The target is cingulin, listed as a Streptococcus protein, and its sequence here may cover only one domain.

Target sequence: MKADKSEKERQALYEKILKVDQKEDEFMTMKRQYEISLANFATDFQYLTTRMEHLLYEHPQSSAALSRDLSETQYLNRQVKNYVDVQMDELGKLSRQTRKTMEEEREKLTKERNSLPWE

Starting minibinder: MLALLLKNNRGIARIFGALAKLMRRVQKDLDDEDLSPSQKKKKRKQLKEVEEYVEIYESKSDDDDDDDD

Predicted complex (target, then binder):
Amino acid sequence: MKADKSEKERQALYEKILKVDQKEDEFMTMKRQYEISLANFATDFQYLTTRMEHLLYEHPQSSAALSRDLSETQYLNRQVKNYVDVQMDELGKLSRQTRKTMEEEREKLTKERNSLPWE
Amino acid sequence: MLALLLKNNRGIARIFGALAKLMRRVQKDLDDEDLSPSQKKKKRKQLKEVEEYVEIYESKSDDDDDDDD
Repeated sequence: MKADKSEKERQALYEKILKVDQKEDEFMTMKRQYEISLANFATDFQYLTTRMEHLLYEHPQSSAALSRDLSETQYLNRQVKNYVDVQMDELGKLSRQTRKTMEEEREKLTKERNSLPWE
Repeated sequence: MLALLLKNNRGIARIFGALAKLMRRVQKDLDDEDLSPSQKKKKRKQLKEVEEYVEIYESKSDDDDDDDD
């Protein structure tokens, strides 16, 4: 017997399970894009601050204003490191929570599908 | 996840803005000293590059500073 109610319901739940997997893949793709964005930011910022430090060192006249400018550059570099670390930590927490939720949904749908009657 | 990306873009724009402000001060502090026209042009190009980063990330995020008031 090829056409029964359980067959159509079983197929519909299978499709829902595939959609959960697809959403998880989409999330992991966006997570990677976010991580790459942070890495590129950190690299670009360090490149630009290194170039600025070279400009400061090329000027032989040292003054209180130039000393402050160098100190502020170093402070900004610390802020960038801290910012990236915080963002990566928050992303990790979101990723673990998202994957747990999707695992639970997948398991729920699988149990529902496996419980369908043969009638 | 979009909200997290938008928050990140705003944070990045703010940090590049602070760098651009600092670079403008550095150029003024070094202005009229021992710099050749070629060195001054190089410094202006570097500042323009940082300002471009600010614009890129600001266009990707909303500016909510006035909304907090």

All structures here are modeled, so every effect on binding is a prediction rather than a measurement.

## Variant 1: position 22

The first swap is leucine 22 to isoleucine, in the binder's first helix, where the leucine packs against the target's Met52, Asp69, Glu72 and Thr73. It would seem to lower predicted affinity, and the starting binder remains the working design. The model cannot place this variant reliably, so there are no trustworthy contacts to explain the loss.

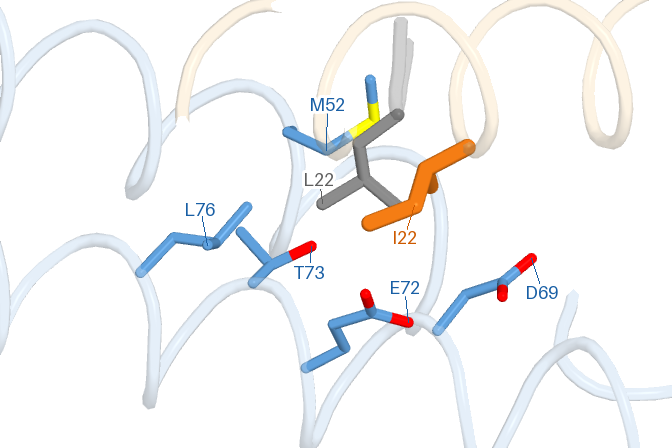
Leucine 22 to isoleucine near target Met52, Asp69, Glu72 and Thr73, with the old side chain gray, the new one orange and target residues blue. Dashes in these pictures mark polar contacts in a single prediction; the text goes by what most predictions agree on, which may be fewer bonds.

## Variant 2: position 39

Glutamine 39, in the binder's second helix, only grazes target Glu58. Changing it to serine yields a looser binder by prediction, and the swap is dropped. The modeled placement is again uncertain, and so faint a starting contact does not account for the result.

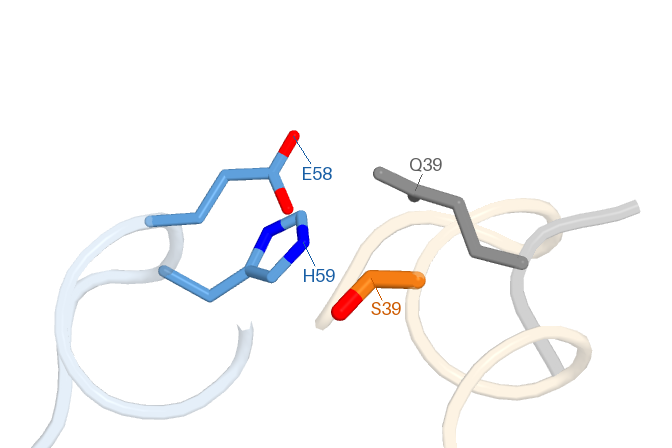
Glutamine 39 to serine, with target Glu58 and His59.

## Variant 3: position 53

Tyrosine 53, in the second helix, hydrogen-bonds to target Asp44 and lies against both it and Leu48. With lysine in its place, predicted binding is about the same, and the tyrosine stays. The lysine forms a salt bridge with Asp44 but gives up Leu48, so the charge pair may roughly repay the lost packing.

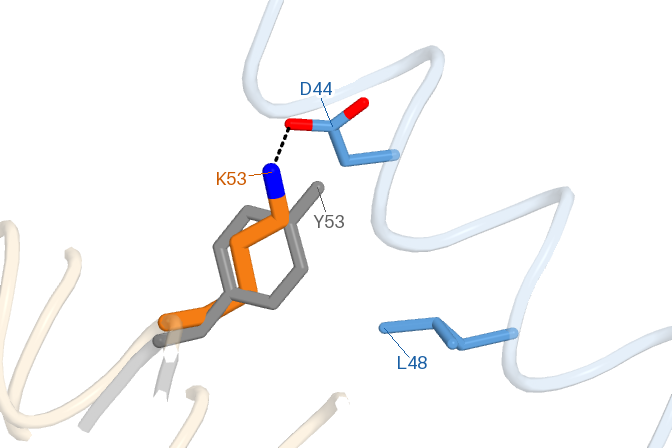
Tyrosine 53 to lysine, with target Asp44 and Leu48.

## Variant 4: positions 42 and 43

This variant pairs lysine 42 to glutamate with lysine 43 to isoleucine, both in the second helix. Lys42 has no steady partner, while Lys43 rests on target Leu55. Once both swaps are made, the binder is expected to grip more tightly, and this becomes the working design.

Glu42 forms a salt bridge with target Arg51, and Ile43 keeps the Leu55 contact. Farther away, binder Leu5 picks up target Met30. An acid suits the arginine and a hydrocarbon side chain suits the leucine, so either swap could contribute.

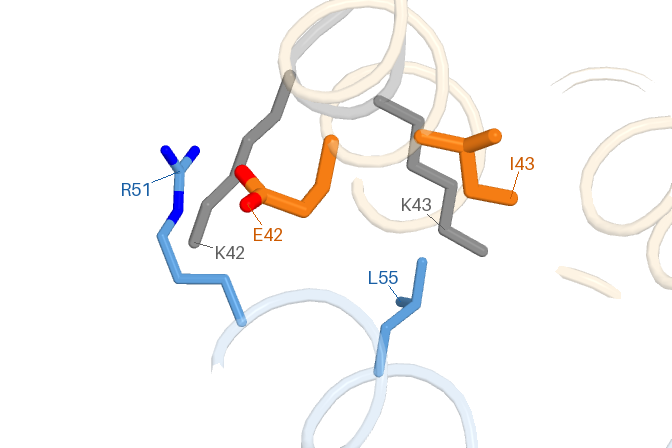
Lysine 42 to glutamate and lysine 43 to isoleucine, with target Arg51 and Leu55.

## Variant 5: positions 22 and 29

Two first-helix swaps come together: leucine 22 to arginine and aspartate 29 to lysine. Leu22 sits against target Met52, Asp69, Glu72 and Thr73, while Asp29 touches Ala65 and lies near the like charge of Asp69. In the models, the pair appears to compromise binding, and neither is kept.

Arg22 makes a salt bridge with Glu72 and touches target Leu76, while Lys29 pairs with Asp69. However, position 22 loses Met52, Asp69 and Thr73, and binder Met1 and Leu19 lose target Tyr34 and Leu48, respectively. Lost packing may outweigh the improved charges, though the blame cannot be assigned to one swap.

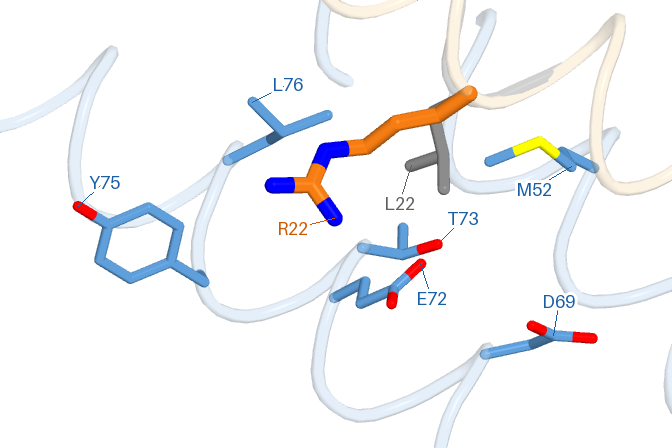
Leucine 22 to arginine, with target Met52, Asp69, Glu72, Thr73 and Leu76.

## Variant 6: position 22

Leucine 22 to lysine alters the same site, beside target Met52 and Glu72, with no accompanying swap. For predicted binding it is strongly detrimental, and the leucine stays. Lysine forms a salt bridge with Glu72 but touches nothing else, and binder Met1, Leu5 and Leu19 each lose packing. Despite the nearby acids, a positive charge seems a poor substitute for a nonpolar side chain here.

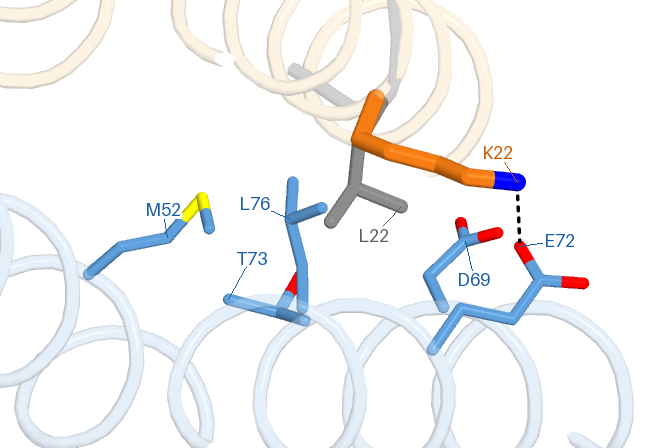
Leucine 22 to lysine, with target Met52, Asp69, Glu72 and Thr73.

## Variant 7: position 22

Leucine 22 to isoleucine returns, now alongside Glu42 and Ile43, with the leucine still nestled between target Met52 and the Asp69 to Thr73 stretch. It would seem to leave predicted affinity where it was, and it is not adopted.

Ile22 retains only Glu72. Binder Ala18 gains target Leu76, while binder Leu5 loses target Met30. Since lysine keeps the same partner and fares far worse, staying nonpolar may matter more than the individual contacts. The different result in variant 1 suggests that tolerance depends on the rest of the binder, or reflects that variant's uncertain placement.

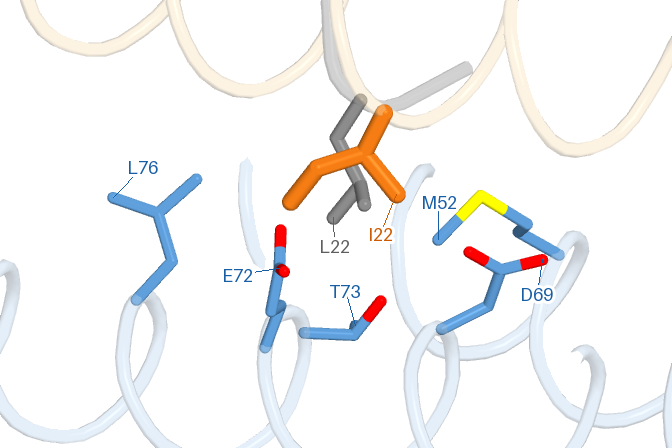
Leucine 22 to isoleucine, with target Met52, Glu72 and Leu76.

## Variant 8: position 8

Asparagine 8, in the first helix, touches target Tyr34 and hydrogen-bonds to Ser37 and Tyr83. Swapping it for leucine yields a tighter binder in the model, and Leu8 joins the working design.

The leucine gives up the hydrogen bonds and packs against target Tyr34, Leu38 and Tyr83, while binder Leu19 loses target Leu48. Hydrogen bonds at an interface largely replace bonds to water, so covering this aromatic and aliphatic patch is probably worth more.

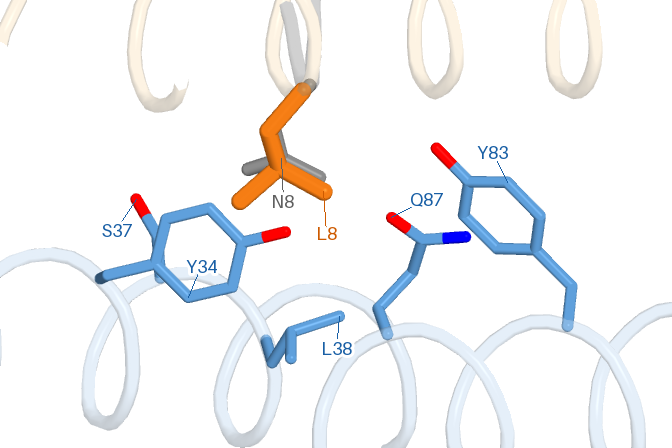
Asparagine 8 to leucine, with target Tyr34, Ser37, Leu38 and Tyr83.

## Variant 9: position 16

Phenylalanine 16, midway along the first helix, lies against target Phe41, Phe45 and Leu48. With tyrosine in its place, computed binding is about the same, so Phe16 remains. The ring keeps the same partners, and the added hydroxyl apparently fits without finding anything useful to bond with.

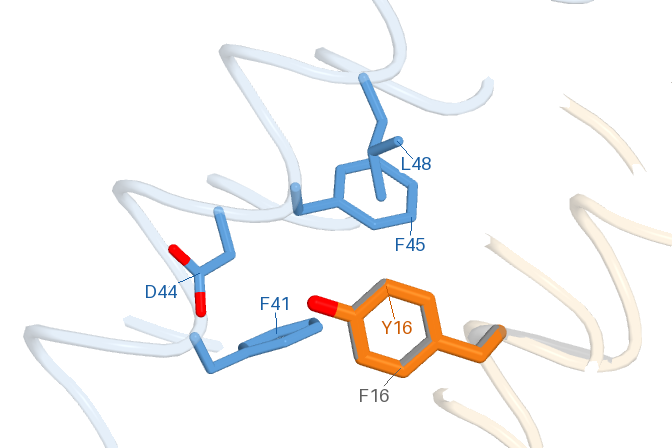
Phenylalanine 16 to tyrosine, with target Phe41, Phe45 and Leu48.

## Variant 10: positions 12 and 39

The swaps are isoleucine 12 to leucine in the first helix and glutamine 39 to aspartate in the second. Ile12 touches target Phe41, and Gln39 now rests on target Leu55 and hydrogen-bonds to its backbone. Once both are made, the predicted grip is looser, and the pair is set aside.

Leu12 keeps Phe41 and adds target Tyr83. Asp39 still touches Leu55 but loses the hydrogen bond and brings a negative charge near target Glu58. That makes it a plausible cause, though an unproven one, especially as binder Met1 and Phe16 also lose packing.

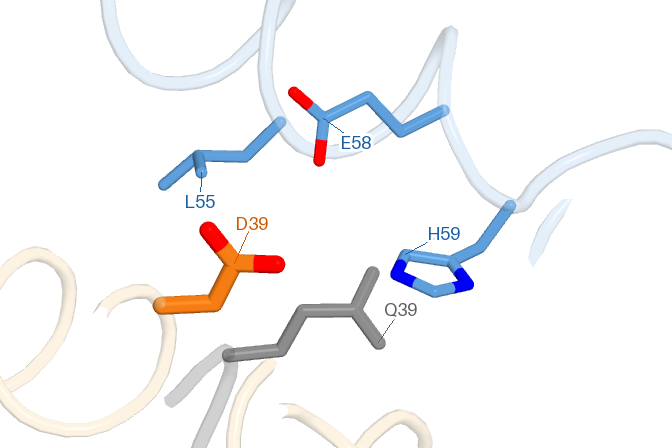
Glutamine 39 to aspartate, with target Leu55, Glu58 and His59.

## Variant 11: positions 4 and 23

Leucine 4 to lysine and methionine 23 to glutamine both fall in the first helix, where Leu4 touches target Tyr34 and Met23 touches target Met52. Together they appear to weaken modeled binding and are not carried forward.

Both contacts survive, and Lys4 also reaches target Leu94. In the second helix, however, Gln39 and Glu42 lose their packing on target Leu55, and Gln46 loses its bond to the Met52 backbone. Polar groups against nonpolar partners may be the cost, but the two swaps cannot be separated.

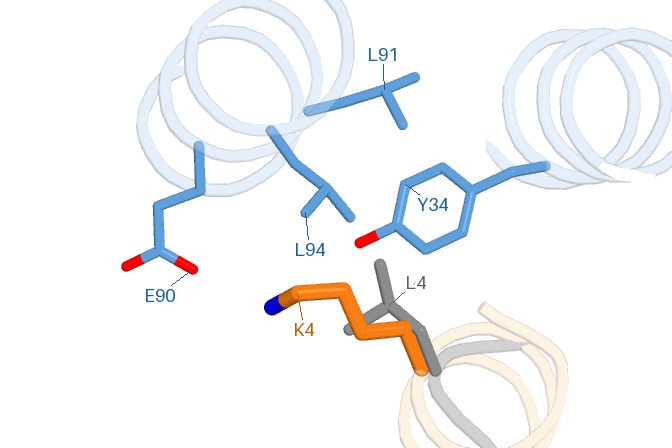
Leucine 4 to lysine, with target Tyr34, Leu91 and Leu94.

## Variant 12: position 16

Phenylalanine 16 to glycine removes the ring that covers target Phe41, Phe45 and Leu48. For predicted binding the swap is detrimental, and it is discarded. Glycine scarcely reaches Phe45, and binder Gln39 loses its packing on target Leu55. Since tyrosine is tolerated, the loss probably reflects missing bulk, perhaps compounded by glycine's tendency to destabilize helices.

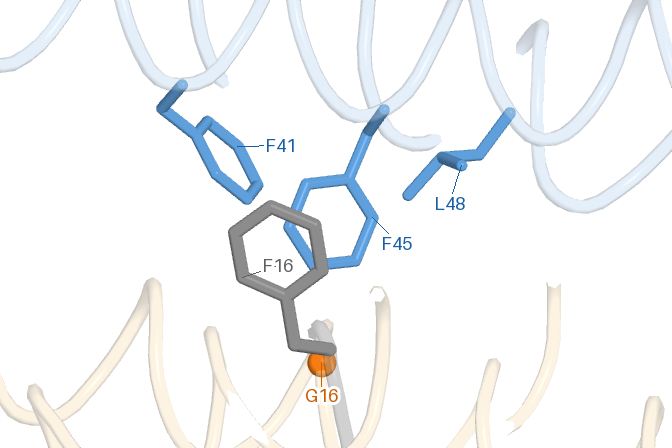
Phenylalanine 16 to glycine, with target Phe41, Phe45 and Leu48.

## Variant 13: position 1

Methionine 1, in the loop ahead of the first helix, touches target Phe27, Met30, Tyr34 and Leu91. Changing it to phenylalanine would seem to leave predicted affinity far lower, so the methionine stays.

The ring adds target Lys31 and Leu94 but loses Tyr34. Binder Leu2 loses target Met30, while binder Ile15 gains target Val80. Flexible methionine may fit this surface better, although the contacts do not explain so large a drop.

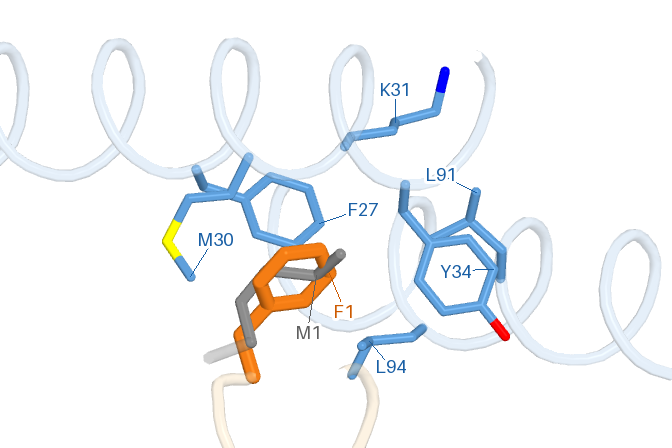
Methionine 1 to phenylalanine, with target Phe27, Met30, Lys31, Tyr34, Leu91 and Leu94.

## Variant 14: position 30

Leucine 30, late in the first helix, touches only Leu66 on the target. Swapping it for phenylalanine yields what is predicted to be a tighter binder, and Phe30 enters the working design. The ring keeps Leu66 and extends to target Leu55 and Leu56, probably filling a hydrophobic space that leucine only partly occupies.

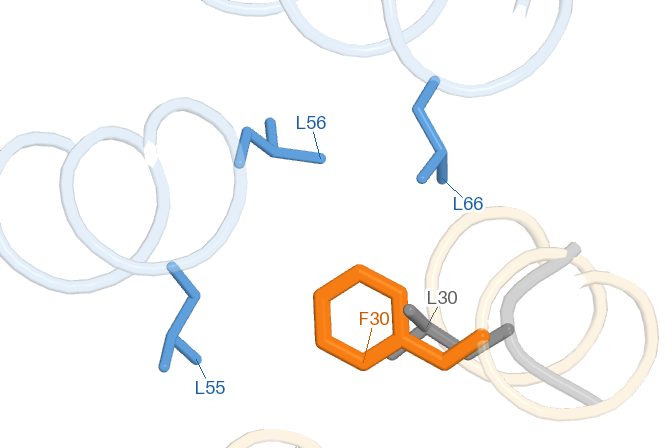
Leucine 30 to phenylalanine, with target Leu55, Leu56 and Leu66.

## Variant 15: position 46

Glutamine 46, in the second helix, lies against target Arg51 and hydrogen-bonds to the backbone of Met52. With leucine in its place, expected binding is about the same, and the glutamine is retained. Leucine packs on both residues, which may offset the lost hydrogen bond.

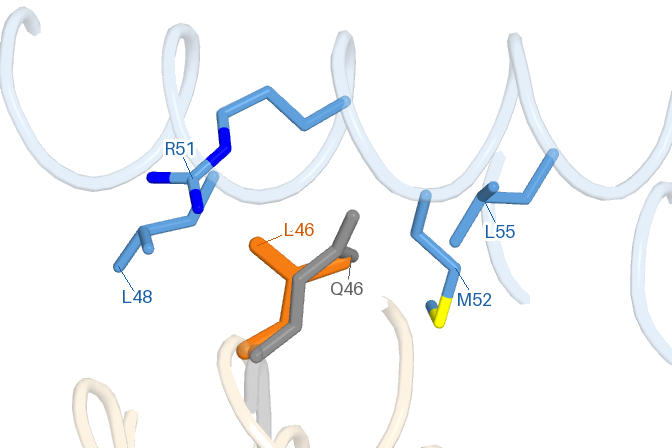
Glutamine 46 to leucine, with target Arg51 and Met52.

## Variant 16: positions 1 and 19

This variant combines methionine 1 to isoleucine with leucine 19 to phenylalanine. Met1 touches target Phe27, Met30, Tyr34 and Leu91, while Leu19, in the first helix, meets Phe45, Thr49 and Leu76. Once both swaps are made, the modeled grip is far looser, and neither is kept.

Ile1 gains target Lys31 but loses Tyr34 and Leu91. Phe19 trades Thr49 for target Leu48 and Met52, and binder Ile43 loses Met52. Both replacements for Met1 give up Tyr34, which hints at a shared cause, but crowding by the ring at position 19 is also possible.

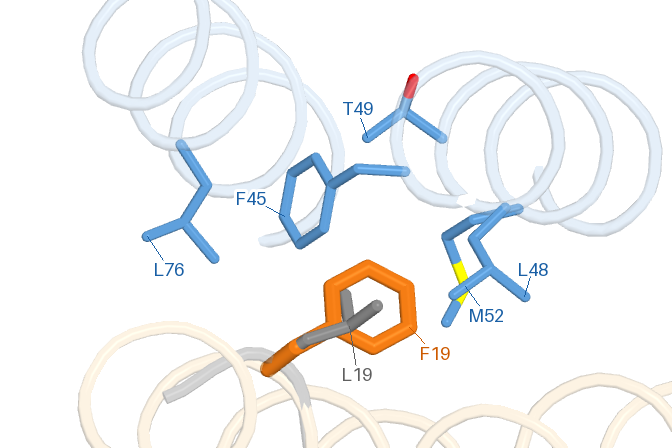
Leucine 19 to phenylalanine, with target Phe45, Leu48, Thr49, Met52 and Leu76.

## Variant 17: position 26

Valine 26, in the first helix, rests against target Asp69. Swapping it for threonine appears neutral in the predictions, and the valine stays. Threonine hydrogen-bonds to Asp69 and touches target Met52, while binder Ile43 loses Met52. The similar shape probably preserves the fit, with the new bond adding little overall.

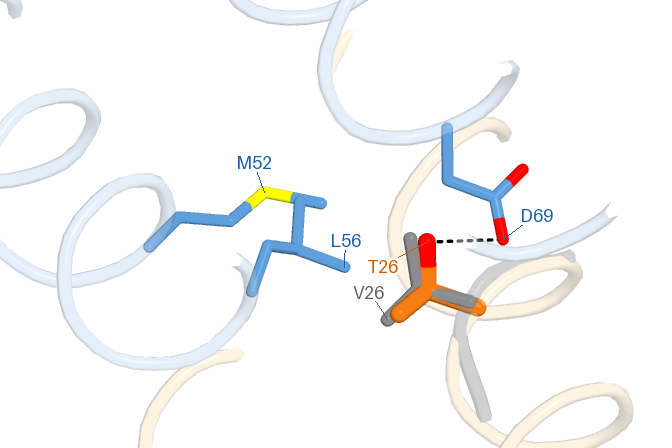
Valine 26 to threonine, with target Met52 and Asp69.

## Variant 18: positions 42 and 43

The second-helix swaps here are glutamate 42 to lysine and isoleucine 43 to tyrosine. Glu42 pairs with target Arg51 and touches Leu55, while Ile43 packs on Met52 and Leu55. For predicted binding the combination is strongly detrimental, and the working design is unchanged.

Both new residues keep Leu55, but Lys42 pairs with target Glu58 instead of Arg51, and Tyr43 loses Met52. Binder Phe16 loses target Leu48, and binder Gln46 loses its backbone hydrogen bond. Together with variant 4, this suggests a preference for an acid beside a compact hydrophobic residue, without showing which matters more.

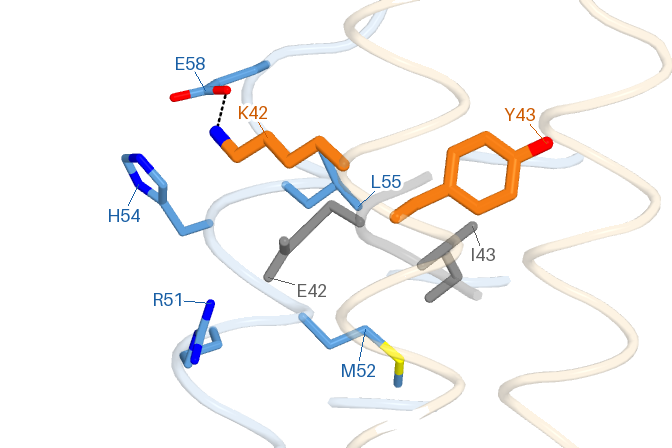
Glutamate 42 to lysine and isoleucine 43 to tyrosine, with target Arg51, Met52, Leu55 and Glu58.

## The resulting design

The best design is variant 14, which carries asparagine 8 to leucine, leucine 30 to phenylalanine, lysine 42 to glutamate and lysine 43 to isoleucine. It is predicted to bind far better than the start, with a confidently modeled interface.

Final sequence: MLALLLKLNRGIARIFGALAKLMRRVQKDFDDEDLSPSQKKEIRKQLKEVEEYVEIYESKSDDDDDDDD

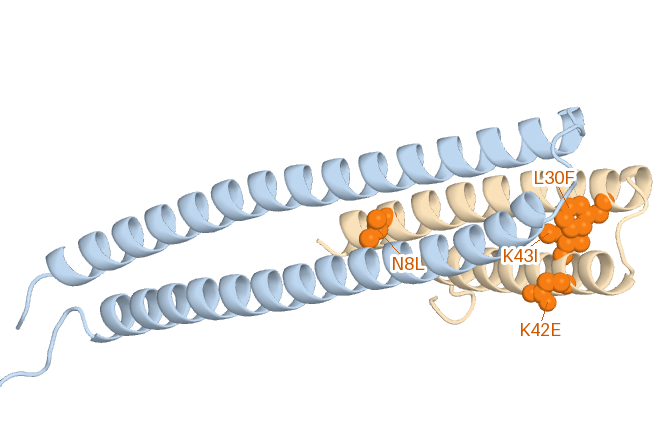
The final complex, with the target pale blue, the binder pale orange and side chains that differ from the start as orange spheres.

## What the target wants

The predictions favor a long hydrophobic face on the binder's first helix. At one end, flexible Met1 lies against target Phe27, Met30, Tyr34 and Leu91, and Leu8 covers Tyr34, Leu38 and Tyr83. In the middle, binder Ile12, Ile15, Phe16 and Leu19 cover the surface around target Phe41 and Phe45, with either phenylalanine or tyrosine serving at position 16. Farther along, the models favor leucine at 22, beside target Met52, and phenylalanine at 30, against Leu55, Leu56 and Leu66.

On the second helix, they favor Glu42 and Ile43 as a pair, facing target Arg51 and Leu55 respectively. Positions 26, 46 and 53 tolerate the alternatives tried, with no clear predicted gain.

The predictions argue against positive charge at 22, glycine at 16, phenylalanine at 1 and, less certainly, shortening Gln39. Across these variants, covering the target's nonpolar patches with well-fitting side chains tends to be favored, while salt bridges gained at the expense of packing bring no predicted benefit.